# Nanobody variants against a DUF7662 domain-containing protein

Target, a DUF7662 domain-containing protein from Caulobacteraceae: MAKYAPLASFLRRQKRAEVDLTFRDIERIVGGILPKAAAVDGWWRSDPSGPVMPQHIAFADAGFVAEPQTRAETVHFVRLDPARSISDAEKAEDRSGTS

Starting nanobody binder (numbered sequentially, not by an antibody scheme): QVQLVETGGGLVQPGGSLRLSCTASGFTFGALTMNWVRQAPGKGLEWLSGITPLGGITYYADSVKGRFTISRDNAKNTLYLQMNSLQPDDTAVYFCAKEGPGLSGRRYLGTLGIWGQGTQVTVSS

Modelled complex:
């Protein structure tokens, strides 16, 4: 958790809903080298049935989900907003009900 | 296996306060965003508030912003909702919810799972 706290802080400061970072960007932000396991998508993705990993807690606590593009050595971070997502679904359902 | 137990509901007068608790088991509580939702009689489910794993971000629906405060104690696997300035429109069954199956499935952002029976809050003079 502490290793990735700088990444969580960086993401929390972003105003855009989607943020693309290279592995080098992330290493610069955290002040350390990513492990070799980061070359695999599973390292970036949370799995509730798997072990709790510090990077997953950091992304989630900043309000983001990581969408890895490991071949390109980049990660696409998407901001999650439960209130906004629920509101958008309600608007879509209303429109569907009036058609 | 996942269990969420809500407590702290009751009957209060308008303007009153209540503190709800939700005790979690069967999953790693400190790894998940947790939410409060409610269902008034004859109405659909209304999302109220959310809190990220370490409390870094809290979210509130406009209907409760400024009156309700979400918090969590990960050492006790417990989620809280402090509700102030309660009004009759707040009468409902209140549920805590974790995000839907698997955070790996970000497509479930607008879908919340509910695993408890809820706790009744009644605001009446």
């Amino acid at each position: 958790m502490a290793k990735y706290a700088p990444l969580a802080s960086f993401l929390r400061r972003q105003k855009r809903a989607e943020v693309d970072l290279t592995f080098r960007d992330i290493e610069r932000i955290v002040g350390g080298i990513l492990p070799k396991a980061a070359a695999v998508d599973g390292w970036w993705r949370s799995d509730p049935s798997g072990p709790v990993m510090p990077q997953h807690i950091a992304f989630a606590d900043a309000g983001f989900v990581a969408e890895p593009q490991t071949r390109a050595e980049t990660v696409h971070f998407v901001r999650l907003d439960p209130a906004r997502s629920i509101s958008d679904a309600e608007k879509a359902e209303d429109r569907s009900g009036t058609s | 296996q996942v269990q969420l137990v809500e407590t702290g509901g009751g009957l209060v007068q308008p303007g009153g306060s209540l503190r709800l608790s939700c005790t979690a088991s069967g999953f790693t509580f400190g790894a998940l965003t947790m939410n409060w939702v409610r269902q008034a009689p004859g109405k659909g489910l209304e999302w109220l508030s959310g809190i990220t794993p370490l409390g870094g971000i809290t979210y509130y629906a406009d209907s409760v912003k400024g009156r309700f405060t979400i918090s969590r104690d990960n050492a006790k696997n417990t989620l809280y909702l402090q509700m102030n300035s309660l009004q009759p429109d707040d009468t409902a069954v209140y549920f805590c919810a974790k995000e839907g199956p698997g955070l790996s499935g970000r497509r479930y952002l607008g879908t919340l799972g509910i695993w408890g029976q809820g706790t009744q809050v009644t605001v009446s003079s």

All structures and binding outcomes described here were computed, and none was measured.

1. Introduced into CDR2 of the starting binder, Pro53→Ser, Leu54→Arg and Ile57→Gln produced a large loss in predicted binding, so the start remained the baseline. Pro53 had packed against target Ala60 and Asp61, Leu54 against target Met1, Ile57 and Asp61, and binder Ile57 against target Ala62. The candidate could not be placed reliably, perhaps because three nonpolar contact residues became polar at once.

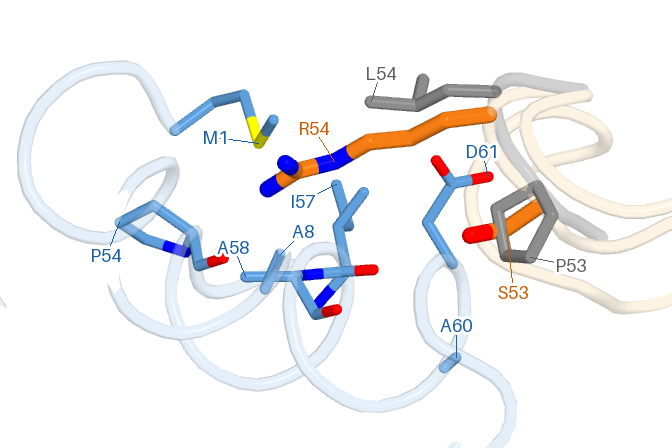
Leu54→Arg and Pro53→Ser overlaid on the earlier pose, with old side chains gray, new ones orange and target residues, including Met1, Ile57 and Asp61, blue. Dashes in these pictures mark polar contacts in a single prediction; some don't hold up in repeat predictions, and the text doesn't count them.

2. After Gly30→Ser in CDR1 and Leu109→Ile in CDR3, the binder was predicted to hold the target about as tightly as the baseline did. Gly30 had only grazed target Ile57, and Leu109 target Leu80 and Ser85. The binder shifted and neither replacement kept a steady contact, suggesting that those touches mattered little. Neither mutation was kept.

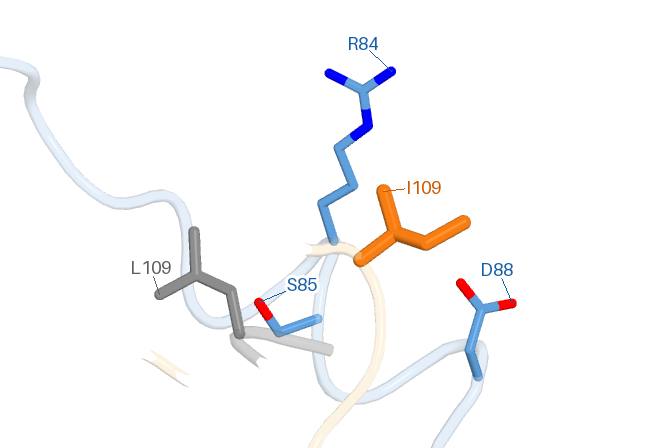
Leu109→Ile near target Arg84, Ser85 and Asp88, with the old binder overlaid on the candidate's pose.

3. Modelling placed Ile57→Glu in CDR2, with Gly102→Ile and Ser104→His in CDR3, level with the baseline, which stayed. Position 57 exchanged packing against target Ala62 for a salt bridge to target Arg12, while Ile102 reached target Leu80 and His104 found no steady partner. Framework Trp47 lost its contact with target Pro82, so gains and losses may have cancelled.

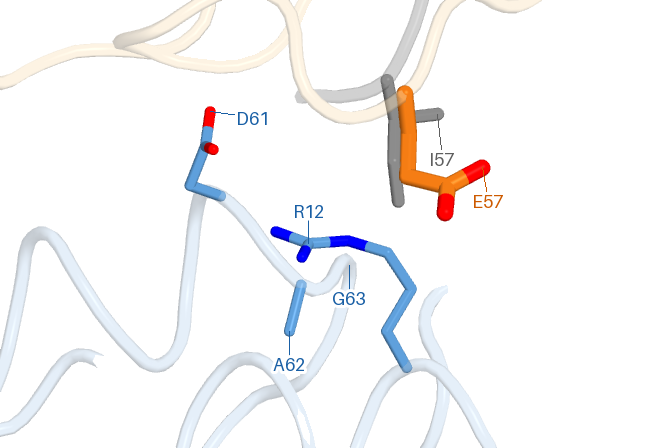
Ile57→Glu beside target Arg12, Asp61 and Ala62.

4. The CDR3 mutations Pro101→Val and Ser104→Ile produced no net change in predicted binding and were not carried forward. Neither position had engaged the target steadily. In a shifted pose, Val101 rested against target Pro48 and binder Tyr108 against target Ser85, while Ile104 remained free. The added contacts brought no evident benefit.

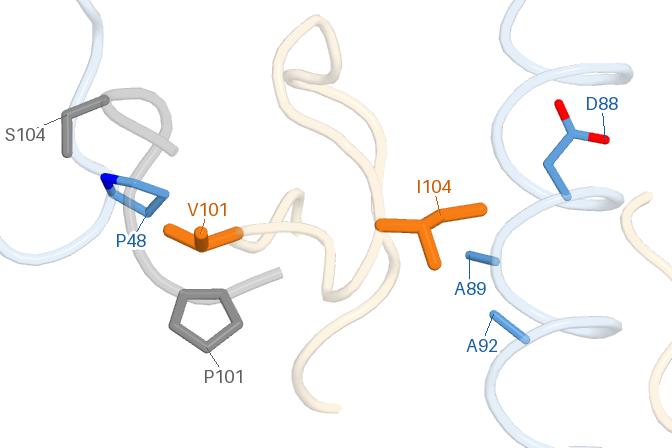
Ser104→Ile and Pro101→Val with target Pro48, Asp88 and Ala89, the old binder overlaid on the candidate's pose.

5. With Asn35→Val in CDR1 and Leu109→Arg in CDR3, the modelled hold on the target was about as tight as before, and the baseline stood. Faint contacts from Asn35 to target Pro82 and from Leu109 to target Leu80 and Ser85 disappeared. As the binder moved, its framework Val37 met target Ile86, a hydrophobic pairing that may have compensated.

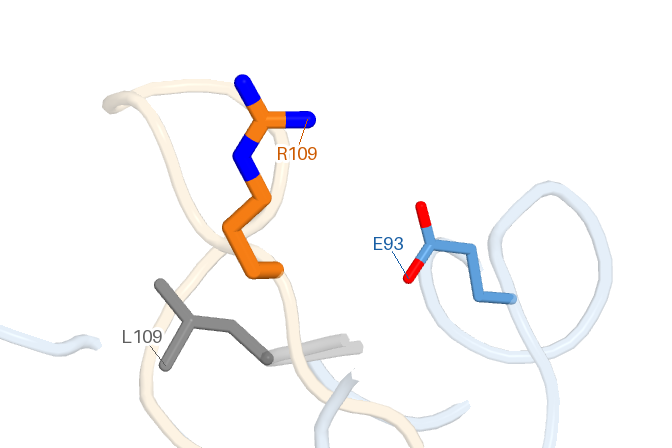
Leu109→Arg and target Glu93, with the old binder overlaid on the candidate's pose.

6. The prediction for Ala31→Lys in CDR1 and Thr52→Asn in CDR2 fell far below the baseline, and both were dropped. Ala31 had lain against target Val52, while Thr52 had packed against target Ala60 and Asp61 and hydrogen-bonded to the latter. No dependable pose emerged. A long, charged lysine may suit the valine poorly, and asparagine may not reproduce the geometry of threonine's hydrogen bond.

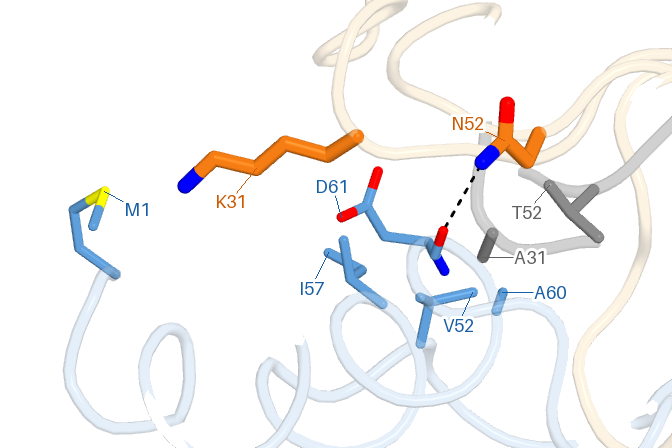
Thr52→Asn and Ala31→Lys near target Val52, Ala60 and Asp61.

7. Introduced into CDR2, Pro53→Thr and Leu54→Phe caused a large predicted loss of binding and were discarded. Both original residues had pressed against target Asp61, which also hydrogen-bonded to the backbone of Leu54. The new complex was too uncertain to interpret, but losing proline's rigidity or adding a bulky ring could have disturbed the loop around that aspartate.

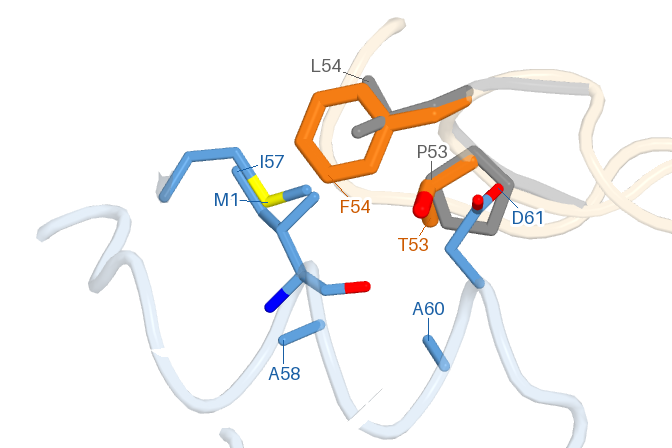
Leu54→Phe and Pro53→Thr overlaid on the earlier pose, near target Met1, Ile57, Ala60 and Asp61.

8. After Thr52→His and Tyr59→Trp in CDR2, the binder was expected to hold on far more loosely than the baseline, which was retained. Thr52 had hydrogen-bonded to target Asp61, and Tyr59 had rested on target Pro82. Both replacements were larger, making crowding plausible, though there was no reliable pose to confirm it.

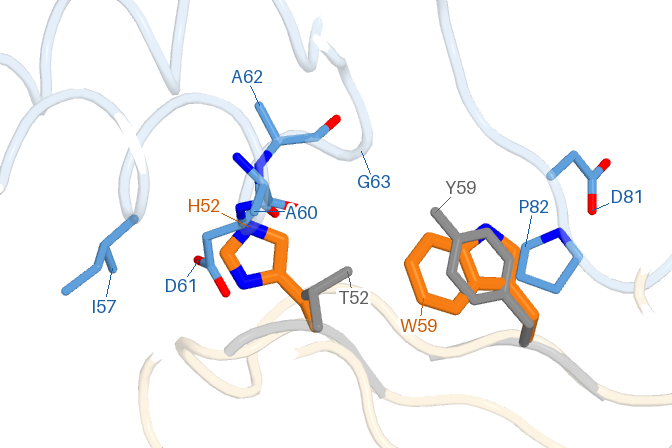
Tyr59→Trp and Thr52→His overlaid on the earlier pose, near target Ala60, Asp61 and Pro82.

9. Modelling put Leu103→Val and Arg106→Ala in CDR3 on a par with the baseline, and they were not kept. Neither original residue had a steady partner. The pose changed, leaving Val103 free and Ala106 just brushing target Val65, which suggested that these side chains contributed little at this stage.

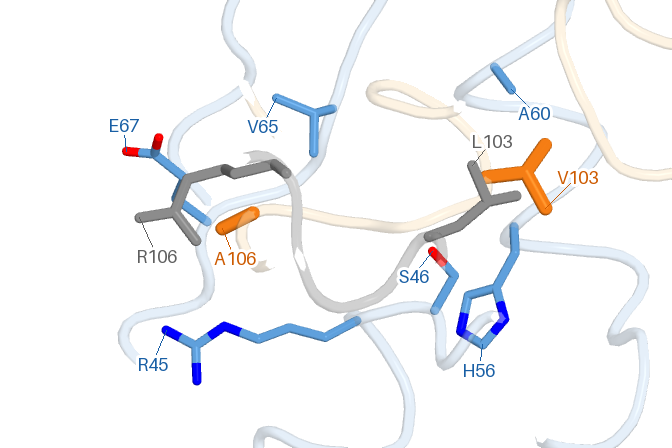
Arg106→Ala and Leu103→Val with target Arg45, Val65 and Glu67.

10. Introduced into CDR3, Ser104→His and Leu109→Ile produced a gain in predicted binding, and this candidate became the baseline. The binder repositioned so that His104 grazed target Glu67, where serine had made no steady contact. Ile109 kept leucine's light touch on target Ser85 but not on Leu80. Such slight contacts did not explain the gain. Each mutation had appeared without benefit in candidate 2 or 3, so the combination may have mattered.

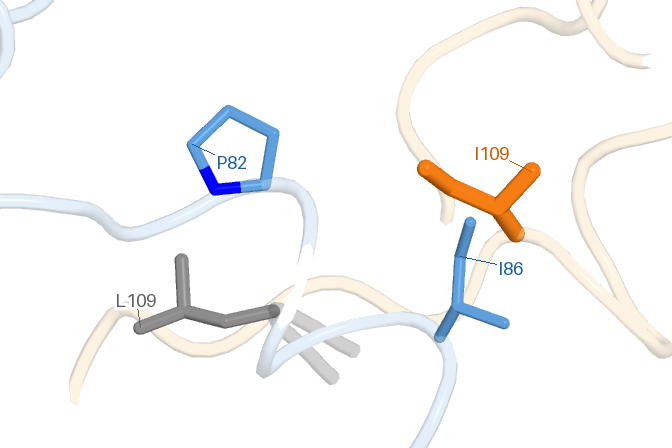
Leu109→Ile near target Pro82 and Ile86, with the old binder overlaid on the candidate's pose.

11. After Pro101→Leu, Gly110→Tyr and Thr111→Ile in CDR3, the binder was predicted to hold on more tightly than the baseline, and all three were carried forward. In a shifted pose, position 101 moved from target Pro48 to Val65, which binder Tyr108 also reached. Gly110 had only skimmed target Ala89, whereas Tyr110 packed against target Leu80, Pro82 and Ser85, with a backbone hydrogen bond to Ser85. Position 111 lost its faint contacts, and binder Thr52 left target Ala60. The added hydrophobic packing may have helped, but no mutation could be credited alone.

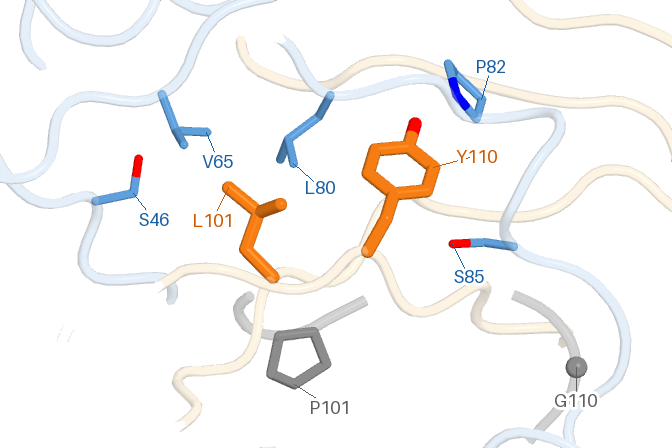
Gly110→Tyr and Pro101→Leu with target Val65, Leu80, Pro82 and Ser85, the old binder overlaid on the candidate's pose.

12. Ala31→Phe in CDR1, Gly55→Tyr in CDR2 and Tyr110→His in CDR3 ranked far below the baseline in computed binding and were dropped. Ala31 had fitted against target Val52 and Ile57, the Gly55 backbone had bonded to target Asp61, and Tyr110 had covered target Leu80, Pro82 and Ser85. No trustworthy pose resulted. Aromatic rings may not have fitted at the two small positions, though the histidine's effect could not be separated.

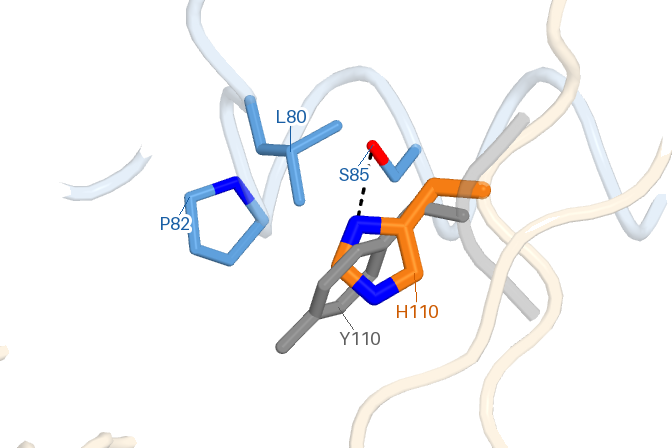
Tyr110→His beside target Leu80, Pro82 and Ser85.

13. Added to the baseline, Ile57→Ser in CDR2 and Arg106→Val in CDR3 produced a large loss in modelled binding and were rejected. Ser57 gave up packing against target Ala62 and only brushed target Arg12 and Asp61. Val106 grazed target Glu67, shedding a like-charge approach to target Arg45 but also a backbone hydrogen bond to it. Since glutamate had been tolerated at position 57, serine's shortness seemed a likelier problem than its polarity.

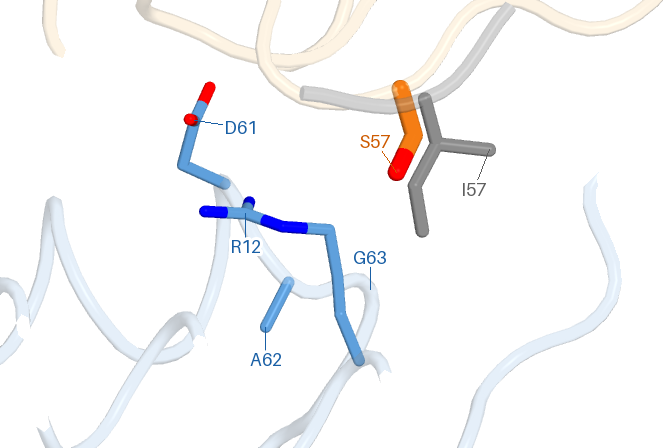
Ile57→Ser near target Arg12, Asp61 and Ala62.

14. With Thr52→Arg in CDR2 and Ile114→Tyr in CDR3, the predicted hold was far looser, and the baseline stayed. Thr52 had hydrogen-bonded to both the side chain and backbone of target Asp61, whereas Ile114 had no steady contact. The candidate's placement was uncertain, but arginine may have been too long for the threonine site despite its complementary charge.

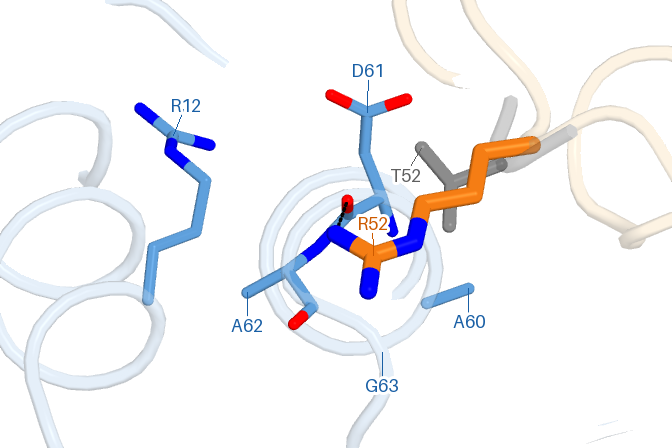
Thr52→Arg with target Arg12, Ala60 and Asp61.

15. Modelling placed the CDR2 pair Thr52→His and Ile57→His far below the baseline, and neither was kept. The mutations removed the hydroxyl that bonded to target Asp61 and the aliphatic chain that lay on target Ala62. No convincing complex emerged, possibly because two rigid rings could not be accommodated against this target helix.

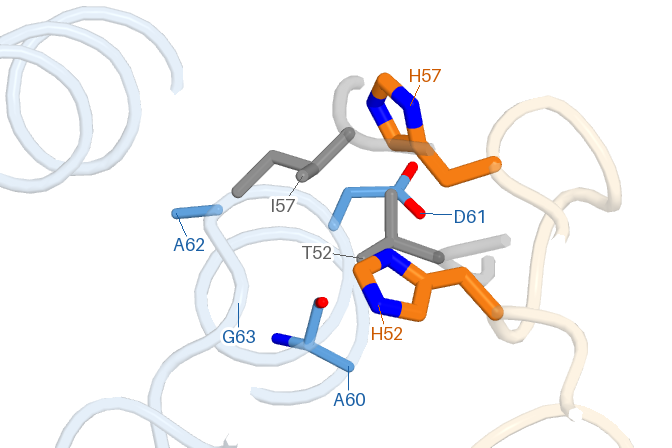
Thr52→His and Ile57→His beside target Ala60, Asp61 and Ala62.

16. Introduced into CDR3, Gly100→Asn and Tyr110→Gly produced a large gain in predicted binding and gave a new baseline. Position 100 made no steady contact before or after. Gly110 lacked the tyrosine's packing but formed a backbone-to-backbone hydrogen bond with target Ser85. As the pose shifted, binder Arg107 gained a salt bridge to target Asp81, and binder Tyr108 hydrogen-bonded to target Glu67 and packed against target Val78. Framework Trp47 left target Pro82 and Ala83. Glycine may have let this version of the loop settle along the target strand, although its effect was not isolated from that of Asn100.

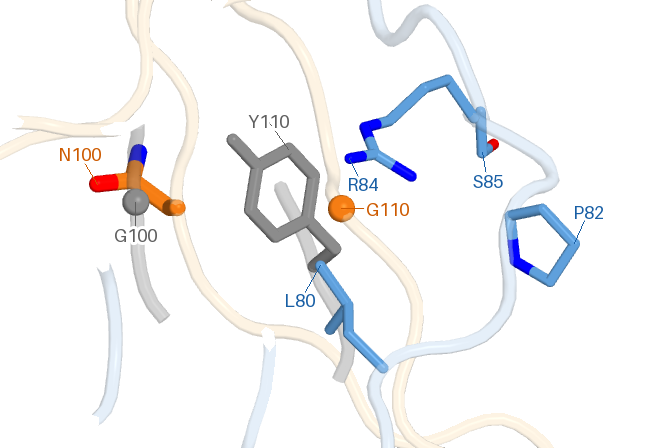
Tyr110→Gly and Gly100→Asn with target Leu80, Pro82, Arg84 and Ser85.

17. After Gly55→Arg in CDR2 and Leu112→Tyr in CDR3, the binder was expected to hold on far more loosely, so the baseline stood. The Gly55 backbone had bonded to target Asp61. Leu112 had packed against target Arg84 and Ile86 while pairing its backbone with target Ser85 and Ser87. The pose was unresolved, and extra bulk could have disrupted either site.

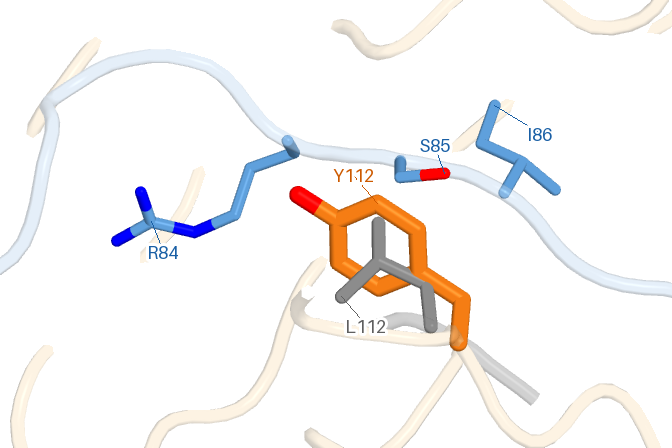
Leu112→Tyr overlaid on the earlier pose, beside target Arg84, Ser85 and Ile86.

18. The prediction for Thr52→Asp in CDR2 and Ile111→Gln in CDR3 lay far below the baseline, and both were discarded. Ile111 had only light contact with target Ser85 and Ser87, whereas Thr52 had been hydrogen-bonded to target Asp61. Repulsion between two aspartates was a plausible cause, but no reliable structure was available to show it.

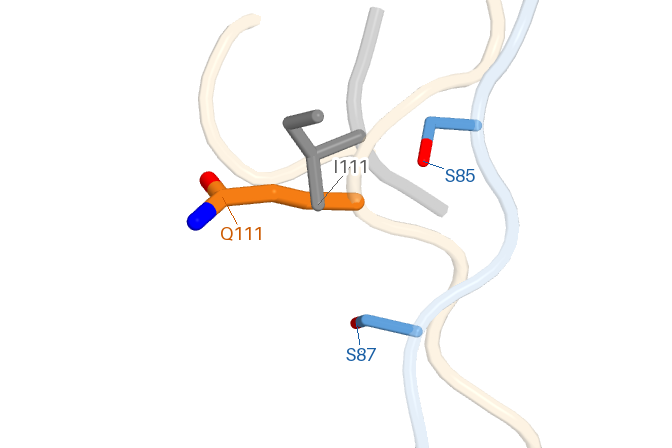
Ile111→Gln near target Ser85 and Ser87.

19. The CDR3 mutations Asn100→Thr and Ile111→Thr produced a large loss in computed binding and were not kept. Thr100 gained packing against target Pro48, and position 111 lost its light touches on target Ser85 and Ser87. The binder shifted, separating its Leu101 from target Val65 and breaking the bonds from its Arg107 and Tyr108 to target Asp81 and Glu67, respectively. Residues with little direct contact may therefore have helped to shape the loop.

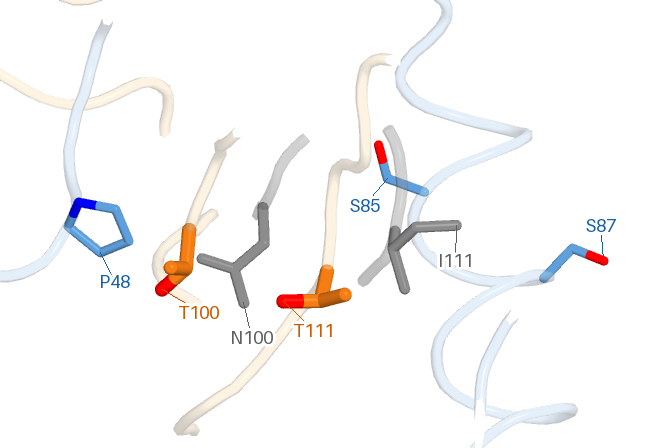
Ile111→Thr and Asn100→Thr with target Pro48, Ser85 and Ser87.

Candidate 16 was the best overall, with predicted binding far better than the start and a confidently modelled interface. It carried Gly100→Asn, Pro101→Leu, Ser104→His, Leu109→Ile and Thr111→Ile, with position 110 back at glycine.

Final sequence: QVQLVETGGGLVQPGGSLRLSCTASGFTFGALTMNWVRQAPGKGLEWLSGITPLGGITYYADSVKGRFTISRDNAKNTLYLQMNSLQPDDTAVYFCAKENLGLHGRRYIGILGIWGQGTQVTVSS

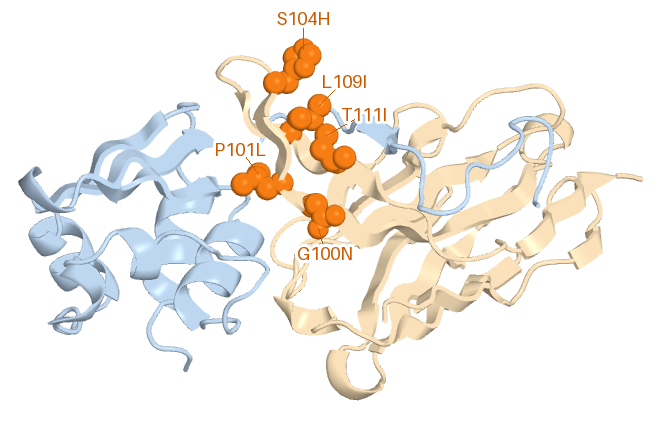
The whole final complex, with the target pale blue, the binder pale orange and side chains that differ from the start as orange spheres.

The predictions favored a compact CDR2 around target Asp61, with hydrogen bonds from the small hydroxyl side chain of binder Thr52 and the backbones of Leu54, Gly55 and Gly56. Binder Pro53, Leu54 and Ile57 supplied nonpolar packing, although a glutamate at 57 that reached target Arg12 was tolerated. Nearby, the small binder residues Thr28 and Ala31 lay against target Val52.

In CDR3, the favored arrangement paired the Gly110 and Leu112 backbones with the target strand from Ser85 to Ser87. It set hydrophobic Leu101 and aromatic Tyr108 on target Val65, bonded Tyr108 to target Glu67, and matched binder Arg107 and Glu99 with the opposite charges of target Asp81 and Arg84. Binder Leu112 and framework Val37 and Leu45 gave target Ile86 aliphatic partners.

Because mutations always came in groups, preferences at single positions remained inferences. The predictions favored keeping binder Asn100 and Ile111 together despite their sparse contacts. They went against replacing binder Thr52, Pro53 or Leu54, and against adding bulk at binder positions 31, 55 and 112.